# Nanobody design against a MarR family regulator from Klugiella xanthotipulae

Target, a DNA-binding MarR family transcriptional regulator: MYSTCMRHDLSAIDDALLRLRRIWEAPSRVTTEQGTPIDTSTVLIVDAITRLRYPDGPAHTPVHIAEVATRLDVTPSTASRLVNKAVAIGMVSRTPSPRDPRAAALHLTEEGEKLAHSAQAFREGYLARLVARWSSSELSVFATLLTRFANEGEQIEPSTAPR

Starting nanobody, numbered sequentially along the chain: QVQLVESGGGLVQPGGRLRLSCAASGFTFSNYIMQWYRQSPGTERELVAAINPGSGSTDYGDSVKGRFTISRDNAKTTVYLEMNSLKPEDTATYYCSAAKFLGAYWGRGTQVTVSS

Backbone model:
Amino acid sequence: MYSTCMRHDLSAIDDALLRLRRIWEAPSRVTTEQGTPIDTSTVLIVDAITRLRYPDGPAHTPVHIAEVATRLDVTPSTASRLVNKAVAIGMVSRTPSPRDPRAAALHLTEEGEKLAHSAQAFREGYLARLVARWSSSELSVFATLLTRFANEGEQIEPSTAPR
Amino acid sequence: QVQLVESGGGLVQPGGRLRLSCAASGFTFSNYIMQWYRQSPGTERELVAAINPGSGSTDYGDSVKGRFTISRDNAKTTVYLEMNSLKPEDTATYYCSAAKFLGAYWGRGTQVTVSS
């Protein structure tokens, strides 16, 4: 059973998470600074490739469809379709994988690198405006706790309910 | 269909005033950070002002603090930029932007020229 103080804190967290959902509801398309519409999924694909290229420690890091699918929490067929779209508009390129010639290694093109960089800078600027009046101590604690919360959320079993 | 349409630009003398408007449609206006950026030829776009949803807290570029004021009217789905004490250095194309974490919409821009 929860204490009264714990119930209050859990209720506040629940309300905050539901309200934060609005921040995460991305439009399906966005417009670049140059006025060009692009699918938001393309931004997610270039971000996934950027993040996967630099695993912990030194690495030779070819990125494949399966790894992108896992990162984005989508099926391999969905990831393949999104990657093909990114290739078609010139953001991603394919080469034969050194580890498996039947698999394609994914790379960002020069335009894909520009998009990945500008999209990440935009997101960091958005966050900076949200926390602009926070102390550095508050921000550090929040970053630590939010990261821990996200990691523990990924470890929770999807279902333990009776069937 | 998302639209952001800026208006209110023009030619004004140094020390003058202008009010820019950005009429928005096609999205839930009240949930977005609304922003004004500006760009002169040969330079990168720079943030002029931003106004958060909800509380309406604001932020300004250093060169315009104290001279410019951003505001929003959620009922009219419109964001404004009041520009006072205008200087030749304020000459630029001004762009409206509506932002969420994953991306932004941009308007086509309105020209502001400060010249005698």

All structures and outcomes here come from computational prediction, with no laboratory measurement behind them.

## Step 1: G103M+Y105E

With G103M+Y105E, predicted binding is reduced relative to the starting design. Both positions lie in CDR3, where Gly103 grazes the target's Val30 and Phe122, and Tyr105 rests against its Pro27. The variant cannot be placed reliably on the target. Added bulk at 103 or negative charge at 105 could be responsible, and the starting design remains the current lead.

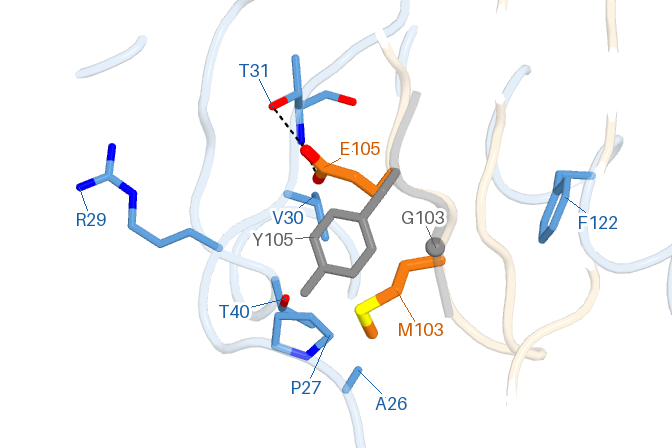
G103M and Y105E near the target's Pro27, Val30 and Phe122, with old side chains in gray, new ones in orange and target residues in blue. The close-ups each come from a single predicted structure, whose polar contacts are dashed; the text follows the consensus of the predictions, so the two can differ.

## Step 2: F101Y+G103M

Predicted affinity falls with F101Y+G103M. In the current lead, Phe101 of CDR3 nestles among the target's Trp24, Arg123, Tyr126 and Leu127, while the variant has no dependable binding geometry. A hydroxyl may sit poorly in that largely hydrophobic site, but Met103, shared with step 1, is an equally plausible cause.

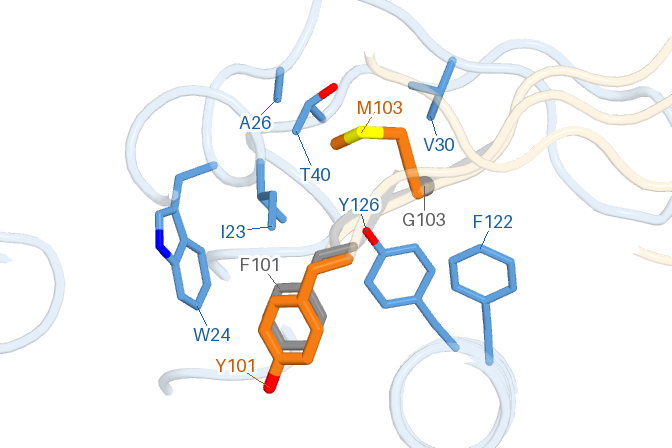
F101Y and G103M with the target's Trp24, Val30, Phe122 and Tyr126.

## Step 3: F101V

F101V alone reduces predicted binding, and again no trustworthy complex emerges. Valine is hydrophobic, but short and branched. It probably cannot span the space that the phenyl ring fills between the target's Trp24, Tyr126 and Leu127, so Phe101 stays.

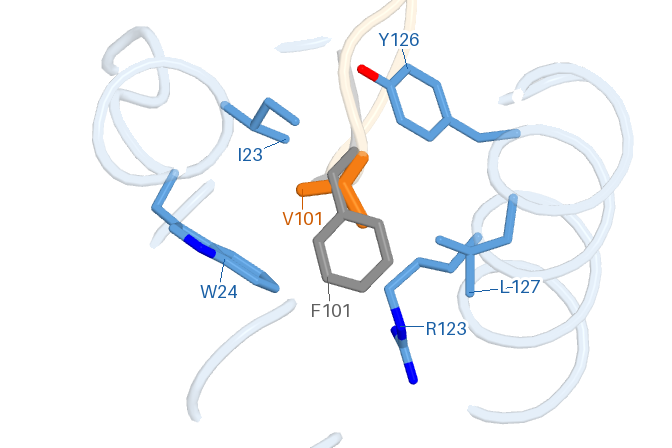
F101V among the target's Ile23, Trp24, Arg123, Tyr126 and Leu127.

## Step 4: D59Y+L102G

The pair D59Y+L102G lowers predicted affinity. Asp59 in CDR2 lies at the edge of contact with the target's Arg129, and Leu102 in CDR3 leans on its Ala26 and Thr40. The replacements remove both a potential charge partner and a hydrophobic side chain. With the variant's position on the target uncertain, neither can be singled out.

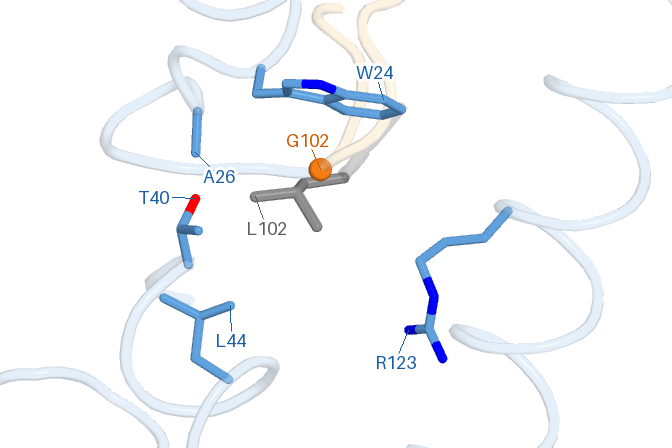
L102G near the target's Trp24, Ala26 and Thr40.

## Step 5: F27H+S57W

With F27H+S57W, predicted binding is greatly improved, and this design becomes the current lead. Ser57 in CDR2 has no lasting contact, whereas Trp57 lies against the target's Ala132 and Arg133. A broad indole ring suits both a methyl group and the long arginine side chain. Position 27 in CDR1 has no consistent contact before or after.

The wider interface shifts too. The binder's Ile33 and Ala50 now pack against the target's Arg129, and Asn52 hydrogen-bonds to that arginine's backbone. Meanwhile, framework residues Arg45 and Trp106 stop packing against the target's Glu33, and the binder's Ala104 loses its backbone hydrogen bond to the target's Thr31. Trp57 is the likelier driver, though it is never tested apart from His27.

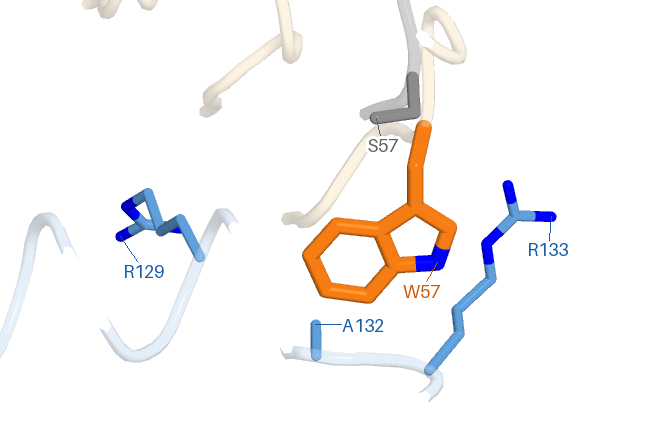
S57W beside the target's Arg129, Ala132 and Arg133.

## Step 6: Q35D

Predicted affinity falls sharply with Q35D. The binder's Gln35, at the end of CDR1, only brushes the target's Arg129, and aspartate forms a salt bridge with it. However, the current lead's own salt bridge from Asp59 to Arg129 disappears, as does the packing from Ala50. The new charge may draw the arginine out of a better arrangement, so Gln35 is kept.

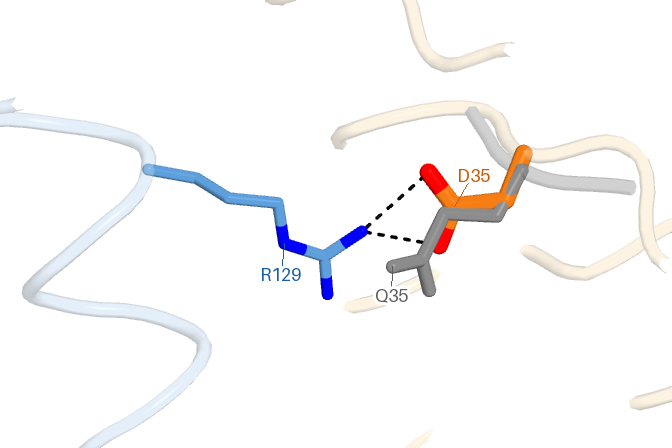
Q35D next to the target's Arg129.

## Step 7: S55Y+G103M

S55Y+G103M strongly reduces predicted binding and leaves no reliable placement. Ser55 in CDR2 skims the target's Arg133, while Gly103 lies close to its Pro27, Val30 and Phe122. Every variant carrying Met103 has fared worse, which suggests crowding there, but each includes a second replacement, and Tyr55 may contribute here.

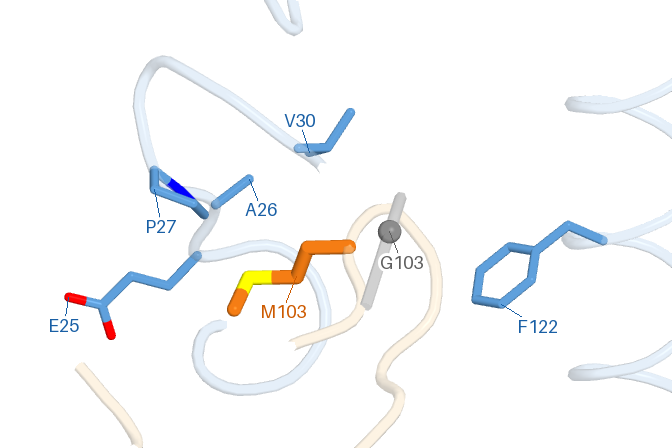
G103M near the target's Pro27, Val30 and Phe122.

## Step 8: Y105K

Y105K leaves predicted binding essentially unchanged. Lysine lies against the target's Pro27 much as tyrosine does, presumably using its methylene chain in place of the ring. This contact appears not to need an aromatic residue, but with nothing gained the current lead retains Tyr105.

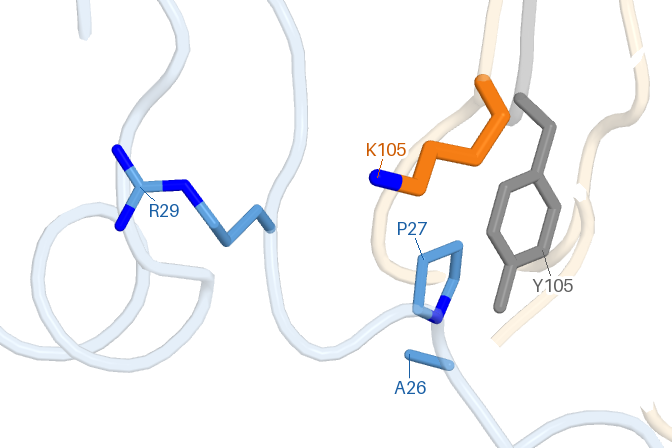
Y105K with the target's Ala26, Pro27 and Arg29.

## Step 9: K100V

Predicted binding is about the same with K100V. In the current lead, Lys100 of CDR3 packs against the target's Arg22, Ile23 and Glu25, hydrogen-bonds to the Arg22 backbone and forms a salt bridge with Glu25. Valine makes only glancing contacts, while the binder's Ile33 gains packing on the target's Leu130. The lysine's interactions seem to bring little net benefit, perhaps because ordering and desolvating it is costly. Valine is not carried forward.

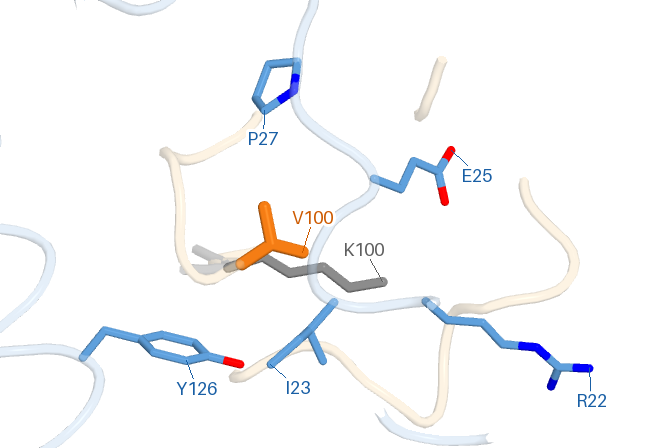
K100V near the target's Arg22, Ile23, Glu25 and Tyr126.

## Step 10: K100G

Predicted affinity rises with K100G, which joins the current lead. Glycine gives up the lysine's interactions and only grazes the target's Phe122 and Tyr126, and the neighboring Phe101 loses a backbone hydrogen bond to the target's Ile23. In return, the binder's Leu102 reaches the target's Trp24, and its Ile33 reaches Leu130.

Valine also gains the Leu130 contact, so that alone is unlikely to explain the improvement. Glycine's small size and backbone freedom may let CDR3 settle more closely against Trp24.

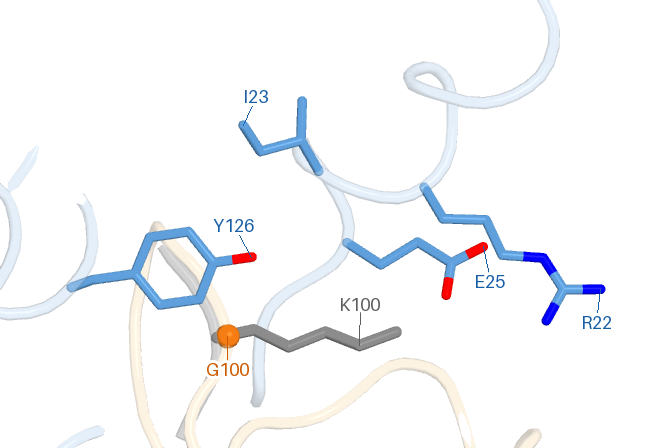
K100G near the target's Arg22, Ile23, Glu25 and Tyr126.

## Step 11: F101M

F101M reduces predicted binding. Methionine touches the same target residues as phenylalanine (Ile23, Trp24, Arg123, Tyr126 and Leu127) and even restores the backbone hydrogen bond to Ile23, so the contacts do not account for the loss. Taken with the valine result, this suggests that the site favors a flat, rigid ring over an aliphatic side chain.

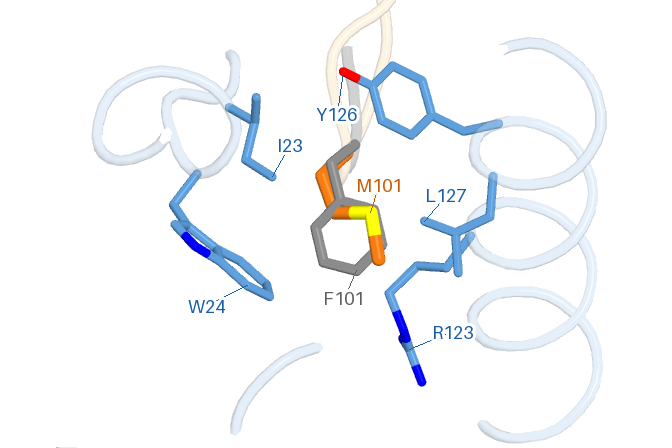
F101M among the target's Ile23, Trp24, Arg123, Tyr126 and Leu127.

## Step 12: S55R

With S55R, predicted affinity falls. Serine's light contact with the target's Arg133 vanishes, and the binder's Trp57 no longer packs on the target's Ala132. New packing from the binder's Asn52, Pro53 and Tyr105, on the target's Arg129, Leu130 and Ala26 respectively, does not compensate. A long, positive side chain near Arg133 may unsettle this part of CDR2, so Ser55 stays.

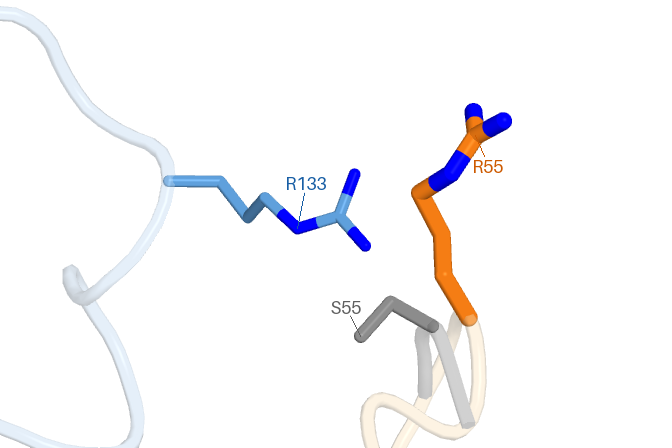
S55R near the target's Arg133.

## Step 13: G100W+Y105I

Predicted binding is reduced by G100W+Y105I. Trp100 adds packing against the target's Ala26 and Pro27, and Ile105 keeps the Pro27 contact. The binder's Leu102 moves from the target's Ala26 to Thr40, while its Gln1 and Arg45 pick up the target's Ser28 and Gln34. Bulk at 100 may be displacing the loop, consistent with step 10, although Ile105 could share the responsibility.

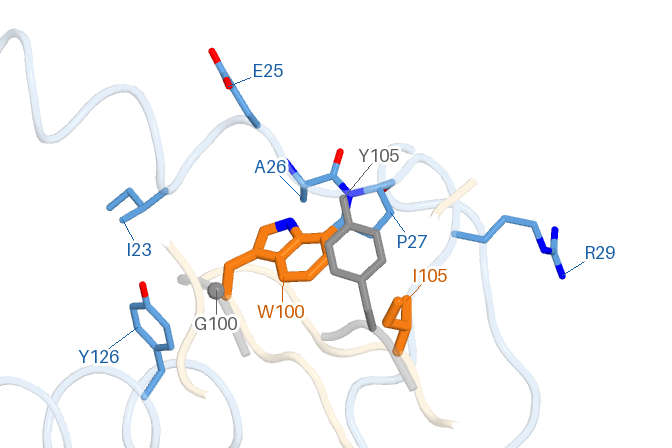
G100W and Y105I near the target's Glu25, Ala26, Pro27 and Tyr126.

## Step 14: I33Q+S55T

Combining I33Q+S55T lowers predicted affinity. In CDR1, Gln33 keeps isoleucine's packing on the target's Tyr126 and Arg129 and adds a hydrogen bond to Arg129, but loses Leu130, which the binder's Asn52 now touches. Thr55 loses serine's light contact with the target's Arg133, and the binder's Glu44 approaches the like-charged Glu33 of the target.

As in step 6, a new polar interaction with Arg129 coincides with loss of its contacts to the binder's Ala50 and Asp59. That points toward Gln33 without clearing Thr55.

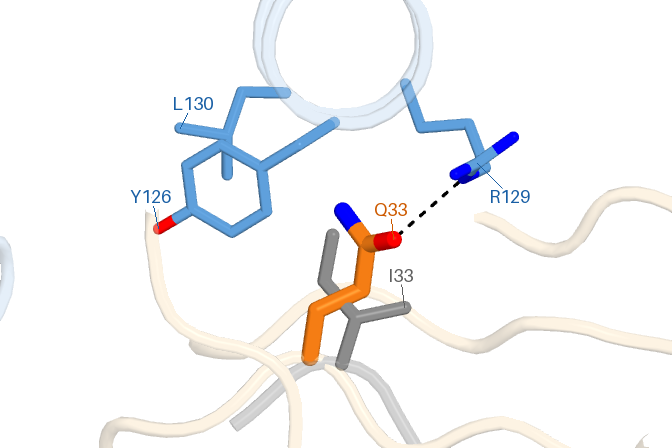
I33Q beside the target's Tyr126, Arg129 and Leu130.

## Step 15: G103S

Predicted affinity falls with G103S. Glycine only skims the target's Pro27, Val30 and Phe122, whereas serine packs against Val30, so lost contacts are not the explanation. The loop may need a backbone conformation that favors glycine, or there may be too little room for a side chain. Either reading also fits the Met103 variants.

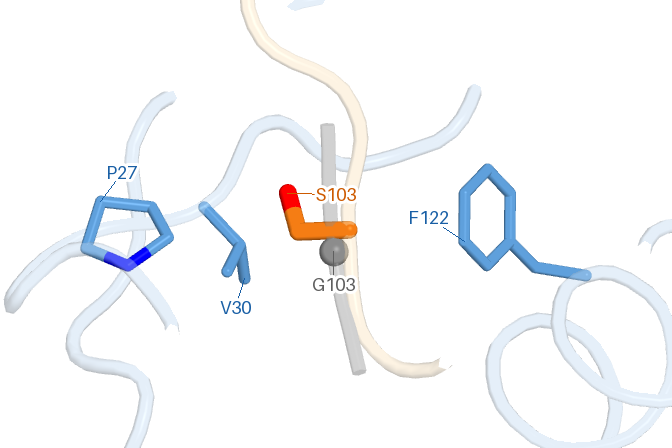
G103S near the target's Pro27, Val30 and Phe122.

## Step 16: A104P

A104P reduces predicted binding by a large margin. Proline in CDR3 preserves alanine's packing on the target's Phe122 and adds hydrogen bonding from its backbone to the target's Thr31. The binder's Ala99 and Leu102 also gain contacts, with the target's Phe122 and Thr40 respectively. These additions do not explain the drop. Proline's constrained backbone may distort the loop beside Gly103, and Ala104 is retained.

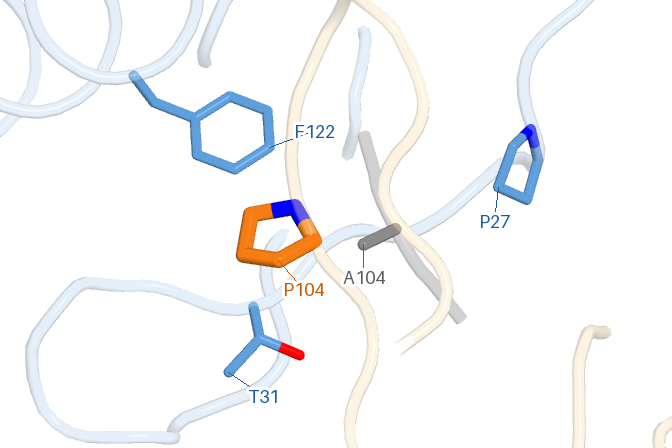
A104P near the target's Pro27, Thr31 and Phe122.

## Final design

The best design is the one from step 10, carrying F27H+S57W+K100G: QVQLVESGGGLVQPGGRLRLSCAASGHTFSNYIMQWYRQSPGTERELVAAINPGSGWTDYGDSVKGRFTISRDNAKTTVYLEMNSLKPEDTATYYCSAAGFLGAYWGRGTQVTVSS

Its predicted binding is greatly improved over the start, and the modelled interface is moderately confident. In this complex the binder's His27 also packs against the target's Glu25.

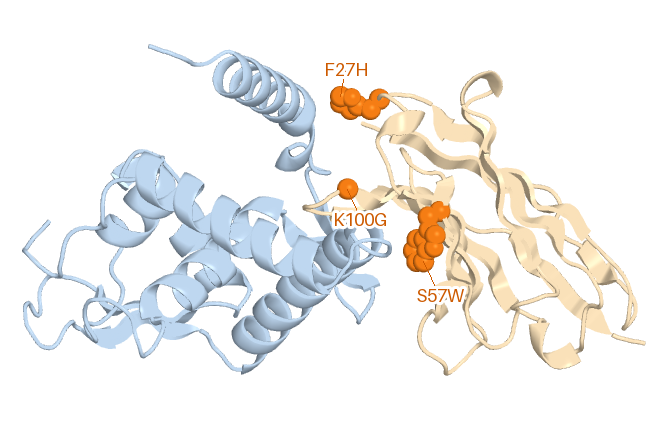
The final complex, with the target in pale blue, the binder in pale orange and side chains that differ from the start as orange spheres.

## What this target wants from a binder

The predictions favor phenylalanine at binder position 101, filling the site formed by the target's Ile23, Trp24, Arg123, Tyr126 and Leu127. Both valine and methionine do worse. Around it, they favor glycine at 100 and 103 and alanine at 104, against the target's Phe122. The binder's Leu102 supplies hydrophobic packing on the target's Trp24 and Ala26, though it is never varied alone. Position 105 accepts either tyrosine or lysine against the target's Pro27.

The other anchor is the target's stretch from Tyr126 to Arg133. Here the favored arrangement has the binder's hydrophobic Ile33 across Tyr126, Arg129 and Leu130, and its aromatic Trp57 on Ala132 and Arg133. The binder's Ala50, Asn52 and Asp59 hold Arg129 through packing, a hydrogen bond to its backbone and a salt bridge.

The predictions argue against competing polar partners for the target's Arg129, especially aspartate at binder position 35. They also disfavor arginine at 55, a side chain at 103, proline at 104 and, less certainly, bulk at 100. On this target, an added hydrogen bond or salt bridge often accompanies lower predicted affinity, so each is best judged by what it displaces.